User: The target is a bacterial aerobactin siderophore biosynthesis IucA/IucC-like C-terminal domain-containing protein.

Target sequence: MSEEMITREEEQFLNEHFRFFTDQHLQEPVLETVRATDLLSREGIEHVLNDLHLYLDSQSFLTTGSLLGKRFGYYAVTVPIVMMTVFDKFPDVSPGNVEYIRIDENPKWFPKFHLRDKTVSVPGEDREEWIVENMRHLFRDFLQPVLFHIHKTTRISKKVLWENTAIYLYWFYERKLPEWYEGEELEEKRKDFRYIIDELDGEPFGEQKNPFTYFESQPVLPSGARERKCCCLSYRLHEDSTFCKVCPHLKQMENMKK

Starting nanobody sequence: EVQLLESGGGEVQPGGSLRLSCAASGFSLSKYYASWYRQAPGKQREWVSTIYGQRITVYAESVKGRFTISRDNAKNTLYLQMSSLRAEDTAVYYCAASNPRNRSGSQDWIDSVDYWGQGTLVTVKP

The predicted pose of the binder on its target:
Amino acid sequence: MSEEMITREEEQFLNEHFRFFTDQHLQEPVLETVRATDLLSREGIEHVLNDLHLYLDSQSFLTTGSLLGKRFGYYAVTVPIVMMTVFDKFPDVSPGNVEYIRIDENPKWFPKFHLRDKTVSVPGEDREEWIVENMRHLFRDFLQPVLFHIHKTTRISKKVLWENTAIYLYWFYERKLPEWYEGEELEEKRKDFRYIIDELDGEPFGEQKNPFTYFESQPVLPSGARERKCCCLSYRLHEDSTFCKVCPHLKQMENMKK
Amino acid sequence: EVQLLESGGGEVQPGGSLRLSCAASGFSLSKYYASWYRQAPGKQREWVSTIYGQRITVYAESVKGRFTISRDNAKNTLYLQMSSLRAEDTAVYYCAASNPRNRSGSQDWIDSVDYWGQGTLVTVKP
Repeated sequence: MSEEMITREEEQFLNEHFRFFTDQHLQEPVLETVRATDLLSREGIEHVLNDLHLYLDSQSFLTTGSLLGKRFGYYAVTVPIVMMTVFDKFPDVSPGNVEYIRIDENPKWFPKFHLRDKTVSVPGEDREEWIVENMRHLFRDFLQPVLFHIHKTTRISKKVLWENTAIYLYWFYERKLPEWYEGEELEEKRKDFRYIIDELDGEPFGEQKNPFTYFESQPVLPSGARERKCCCLSYRLHEDSTFCKVCPHLKQMENMKK
Repeated sequence: EVQLLESGGGEVQPGGSLRLSCAASGFSLSKYYASWYRQAPGKQREWVSTIYGQRITVYAESVKGRFTISRDNAKNTLYLQMSSLRAEDTAVYYCAASNPRNRSGSQDWIDSVDYWGQGTLVTVKP
């Protein structure tokens, strides 16, 4: 078997642009490690949610659940999917290989994504087959079970949780990728996105229907971001009721002031 | 024959600027991750910056905002524009090319490099 690795340069790219843990962080005090295997049970999710709830001094478990879902949606896109499209590599995202490490750098709860084993798969002759199999590993076998347990524990809707991932998926391909590519190269890189959105059904995501396809119909705001269909509930974390930039409630609240 | 040849080193006053060049021959630099490294006297070689494709750049924290990496694919050449130079930037600067598909499994910065240049000395006077 041939075996490919994440290169040092690729790790620095992921670390500089996203929340990716590298060996340079081993010299920093670790405040917390969350193992992905602990996220695959209700008991483990309840433990993480309870700790996070207290840490945030949060007003509700719905809000805490939404934040946790936003973090996992962010990681799912900004590490494995970014690697897939930018580097033609897909990391081992099995739960035994994934950790979330919080280091002593700021008070915000936003751990860094850590891969214990740096091996990757690369596309063979059939890139689409490689993509769909890795969507199964990332979503069907990992993220979907995590979101299901968050849903059951907090009662936040699965629609909100999937949208917490959709915002990052669309952001990466529609807004971030053009910072790095243009013209024919940009369109070539976006073929992965077209396949994921247009050709895959729900099975690779562990759902009856593809949970990301609907988001393409959402309005594009002046910022270039797509407006959310569902509120992410982040405004309930702040005493001043701050809304996120893509919140559907912003238009409804124009004439209401605090 | 594969070769990376650096040029543009020299002496400069603090706050000054230099532009390093690295001409590649015997292979297409555009197919590799292209990097600059440096080695100060008595120190280990350290990574400075990498460019991926045309526009994806990454910098060591110590040089962010002062150094700019770029490439010219038509000339098969890598560049490092250095500004606001400091005494601690004094080092031999090396051009490096790394295969995106490195099957050796090595995780050492230096061991992962496929091709090295001979180096060019930059001296920032105290």

Reply: All structures and binding effects here are computed predictions, not laboratory measurements.

User: I'm thinking about R103Y for the binder, numbering sequentially along each chain. Worth it?

Reply: Probably not; binding is predicted to fall sharply. R103, in the binder's CDR3 loop, only grazes target S2, E3 and E4, yet with tyrosine there is no reliable model of the complex. Arginine's positive charge may suit those acidic neighbours. The starting design remains the parent sequence.

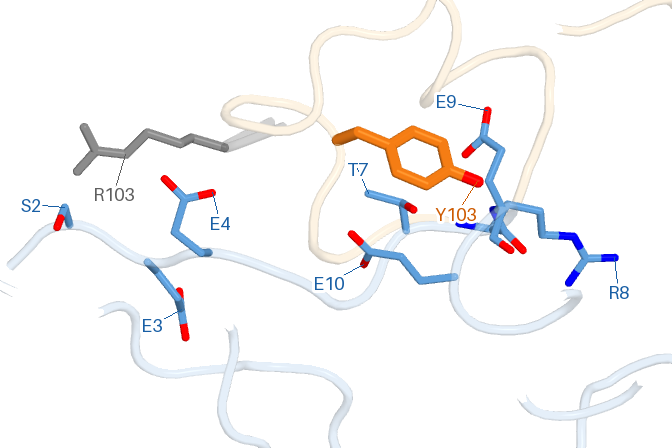
R103Y overlaid on the parent's pose near target S2, E3 and E4, with the old side chain gray, the new one orange and target residues blue. Here and below, any dashes link polar atoms that lie close in one sampled model; a bond that most other predictions lack is treated as absent in the text.

User: Is R103Y together with W109E bad news for binding?

Reply: Yes, it's predicted to be very bad news. The binder's W109, also in CDR3, lies against target R8 and Q12, and glutamate removes that broad ring. The variant cannot be placed with confidence, but R103Y does that alone, so the effect of W109E is unclear.

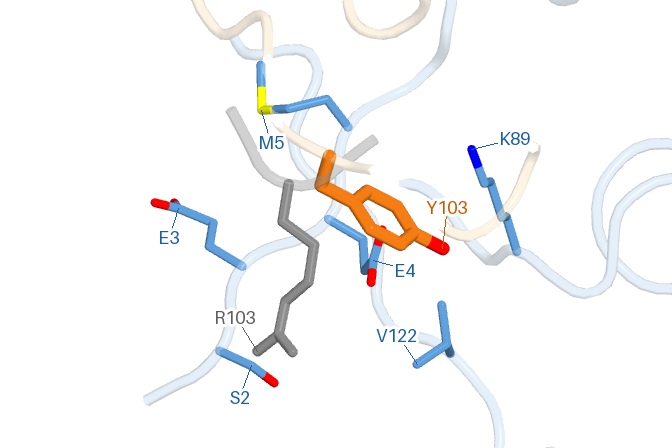
R103Y from this variant, overlaid on the parent's pose near target S2, E3, E4 and M5.

User: Explain what R103Y with W109N does to binding.

Reply: It greatly impairs predicted binding. Asparagine is neutral but much smaller than the tryptophan that covers target R8 and Q12. Again no dependable pose emerges, so neither replacement for binder W109 rescues R103Y.

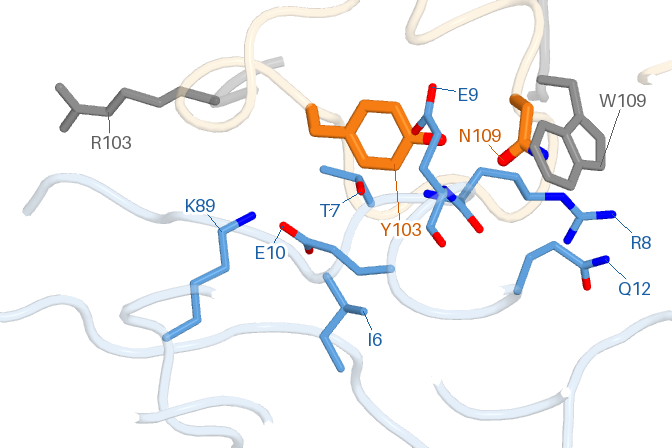
R103Y and W109N overlaid on the parent's pose near target T7, R8, E9 and Q12.

User: Is R101K worth making in the binder?

Reply: Probably not; a large loss of binding is predicted. R101 in CDR3 rests against target E4 and V122, while the lysine variant has no trustworthy placement. Lysine keeps the positive charge, so charge alone seems insufficient here; arginine's reach or flat end group may matter.

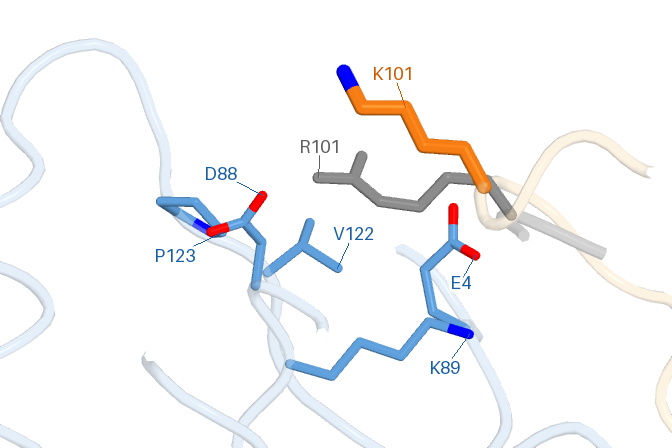
R101K with target E4, K89 and V122.

User: Is D108N bad news for the binder?

Reply: No, it's good news, with a large predicted gain in binding. Neither residue at this CDR3 position keeps a steady hold on the target, so contacts don't explain it. Removing a negative charge might ease the approach to a site rich in glutamates. D108N joins the parent sequence.

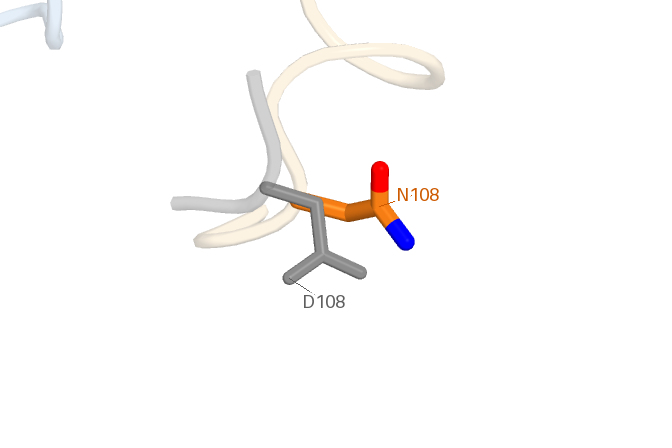
D108N, with no target residue close enough to draw.

User: Explain what Y52E with S104Y does to binding.

Reply: It impairs predicted binding. The binder's Y52, in CDR2, hydrogen bonds to the backbone of target E9 and packs against E9, F13 and F87. Glutamate loses that bond and the F13 contact, and brings a negative charge near E9. In CDR3, position 104 makes no lasting contact either way, while binder S106 newly meets target R8. Y52E is the likelier cause, though neither swap is isolated.

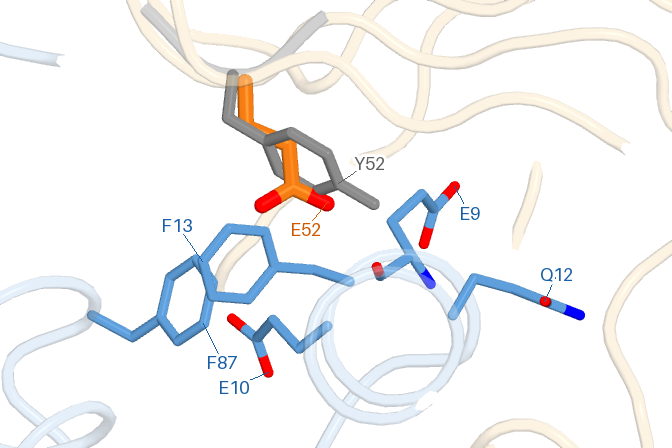
Y52E with target E9, F13 and F87.

User: I'm thinking about Y52F with S98V. Worth it?

Reply: Probably, yes. A gain in binding is predicted. Binder F52 gives up the hydrogen bond but keeps its ring against target E9, F13 and F87, and adds E10. In CDR3, V98 trades serine's hydrogen bond with target E9 for packing. That glutamate also gains a hydrogen bond from binder Y37 and loses touch with binder Y33. The ring at 52 seems to matter more than the hydroxyl, though the credit can't be divided. Both swaps enter the parent sequence.

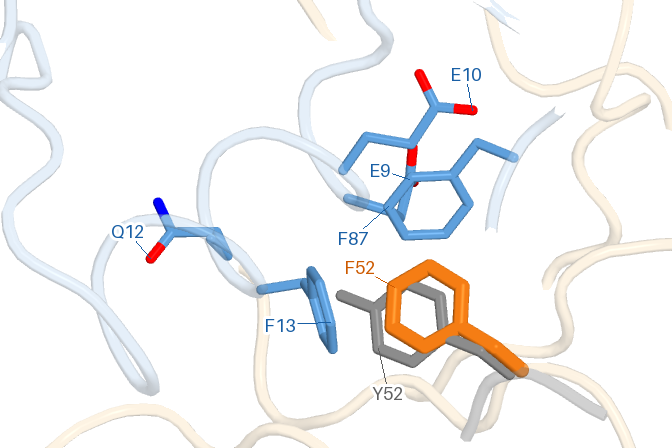
Y52F with target E9, E10, F13 and F87.

User: Would V98H with Q107M be bad news?

Reply: Yes, weaker binding is expected. Binder H98 contacts target T7, whereas valine meets E9. Further along CDR3, Q107 only brushes target R8, while methionine reaches M5 and K118. Binder N102 loses its contact with target T7. The new packing apparently fails to make up for what is disturbed.

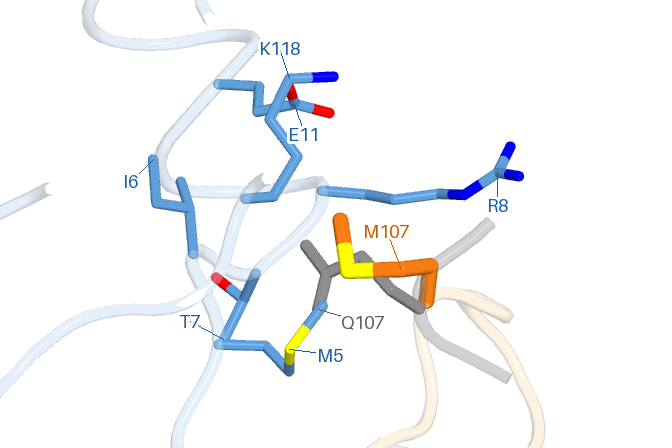
Q107M with target M5, R8 and K118.

User: Explain what T50S with V58N does to binding.

Reply: It lowers predicted binding. Both swaps are in CDR2. Without threonine's methyl group, binder S50 scarcely reaches target E9. Binder V58 lies against target Q12, F13 and E16; asparagine keeps F13 and E16 but trades the Q12 packing for a hydrogen bond to its backbone. Binder F52 also loses target E10, and binder N102 loses target T7. The lost packing may outweigh the new bond.

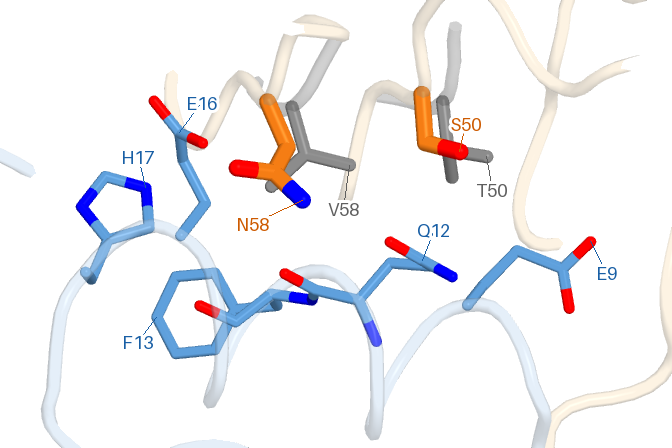
V58N and T50S with target E9, Q12, F13 and E16.

User: What about V58I? Worth it?

Reply: Probably, yes; binding is predicted to improve. Isoleucine keeps valine's contacts with target Q12, F13 and E16 and extends to E9, although binder N102 parts from target T7. A slightly larger nonpolar side chain plausibly fills the space along this target helix better. The parent sequence takes on V58I.

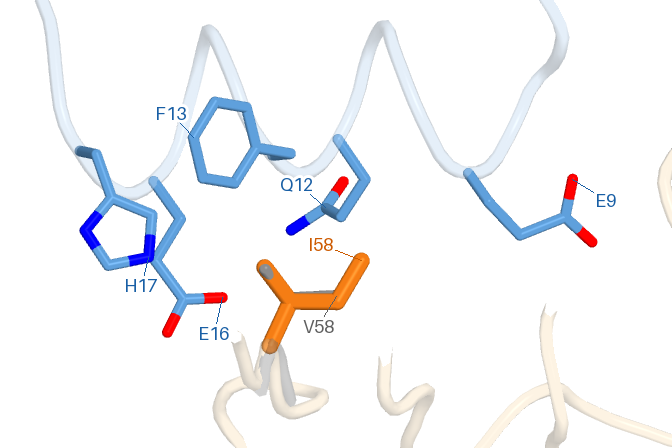
V58I with target E9, Q12, F13 and E16.

User: Is R101V with Q107D bad news for binding?

Reply: Yes, binding is predicted to drop. The shorter V101 still touches target E4 but no longer reaches V122. Binder Q107 makes a backbone hydrogen bond to target R8, whereas aspartate only skims that residue. Both swaps make the binder more negative, which may also count against them at this acidic site.

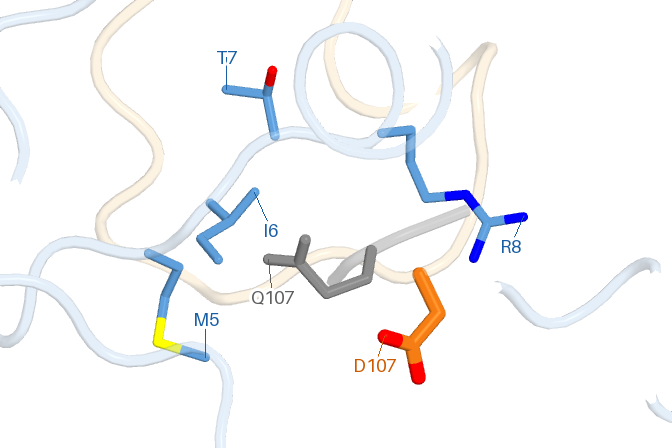
Q107D with target M5, I6, T7 and R8.

User: Explain what Y33W with R103P does to binding.

Reply: It severely impairs predicted binding. The binder's Y33, in CDR1, hydrogen bonds to target E10 and sits against E10 and F87. In this parent sequence, binder R103 forms a salt bridge with target E4 and a backbone hydrogen bond to S2. The variant yields no credible pose. Tryptophan is bulkier and lacks the hydroxyl, while proline removes the charge and constrains the loop, so either could be responsible.

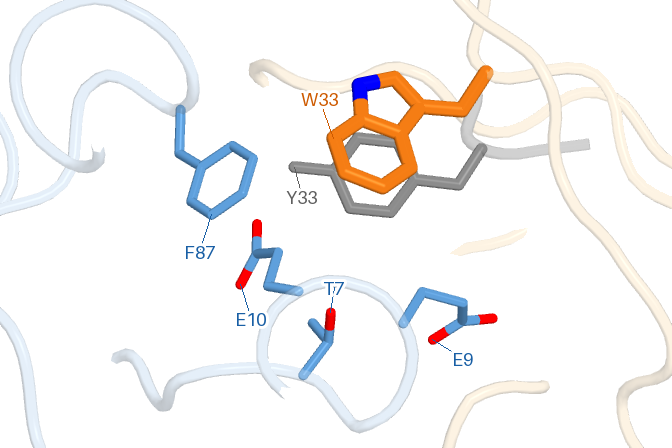
Y33W with target E9, E10 and F87.

User: I'm thinking about I110A for the binder. Worth it?

Reply: Not for binding; little or no change is expected. Neither isoleucine nor alanine at this CDR3 position touches the target consistently, which may be why the trimming is tolerated. The parent sequence keeps I110.

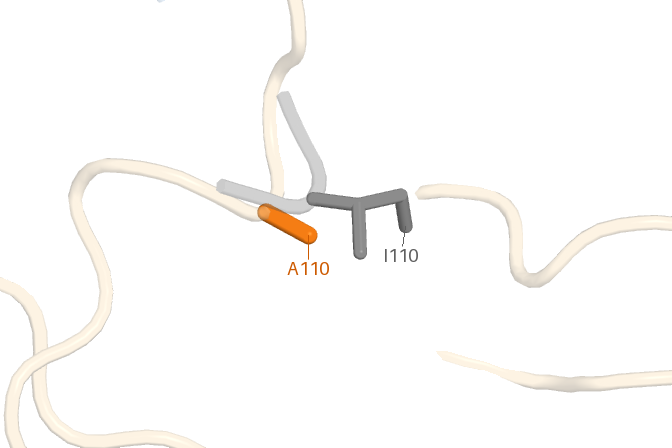
I110A, with no target residue near enough to show.

User: Is S28T with V98S bad news?

Reply: No, it's good news: predicted binding improves. Position 28, in CDR1, has no stable target contact before or after, and the restored S98 only grazes target E9, where valine packs. However, binder Y33 regains its contact with E9, and binder R103 forms a salt bridge to E9 and rests on target T7. The smaller serine may leave room for these partners, but its effect isn't separated from that of S28T. Both swaps pass into the parent sequence.

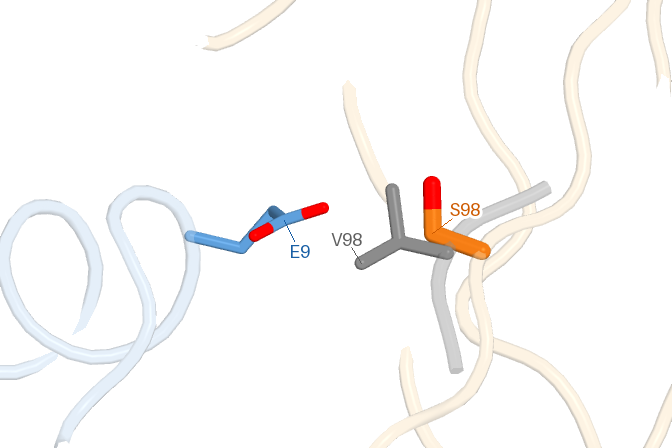
V98S with target E9.

User: Explain what Y33L with R101F does to binding.

Reply: It greatly weakens predicted binding. Binder L33 still meets target E9 but loses tyrosine's packing against E10 and F87 and its hydrogen bond to E10. Binder F101 retains arginine's contacts with target E4, K89 and V122, without the charge. Elsewhere, binder F52 picks up target E10, and binder Q54 loses its hydrogen bond to target E185. The contacts point toward Y33L, though R101F may contribute.

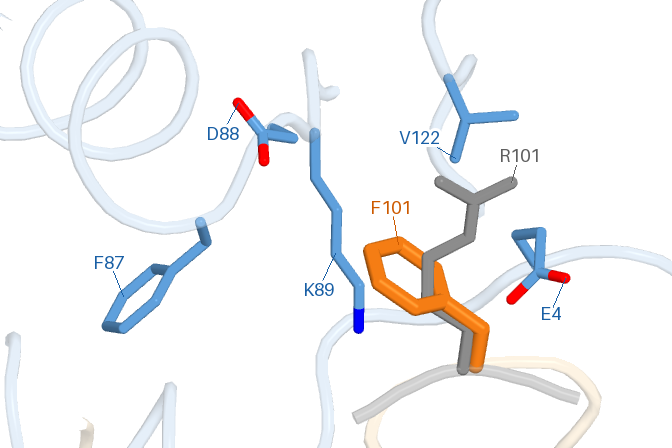
R101F with target E4, K89 and V122.

User: Which design ranks best overall?

Reply: The one carrying S28T, Y52F, V58I and D108N, with position 98 back at serine. It is predicted to bind far better than the start, and its interface is modelled with confidence.

Final sequence: EVQLLESGGGEVQPGGSLRLSCAASGFTLSKYYASWYRQAPGKQREWVSTIFGQRITIYAESVKGRFTISRDNAKNTLYLQMSSLRAEDTAVYYCAASNPRNRSGSQNWIDSVDYWGQGTLVTVKP

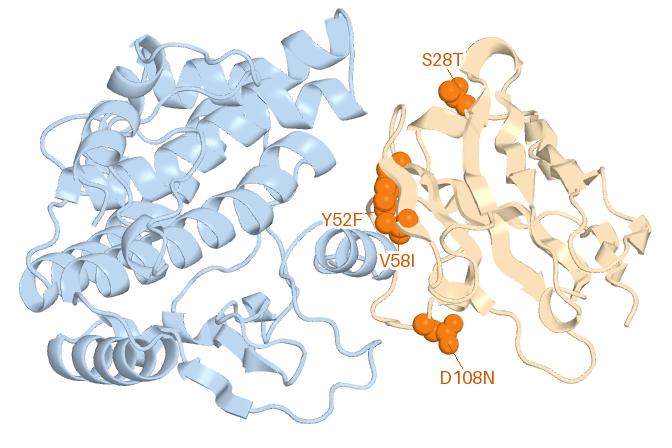
The whole final complex, with the target pale blue, the binder pale orange and the side chains changed by S28T, Y52F, V58I and D108N as orange spheres.

User: What does this target want from a binder?

Reply: The predictions favor aromatic and nonpolar side chains against the target helix from R8 to H17 and nearby F87. That means binder Y33 with its hydrogen bond to target E10, a ring at binder position 52 against target F13 and F87, and isoleucine at binder position 58. Binder W47, T50 and W109 also line this helix, while R55 and I56 cover target W180, with R55 pairing with target E182.

In CDR3, they favor arginine at 101 and 103, near target E4 and E9, and neutral asparagine over aspartate at 108. Serine or valine at 98 each appears in an improved design, and 110 tolerates alanine.

They argue against R103Y and even the conservative R101K. Less certainly, since those swaps come in pairs, they also argue against replacing binder Y33, adding acidic side chains at the interface, or trading CDR2 packing for smaller or more polar groups.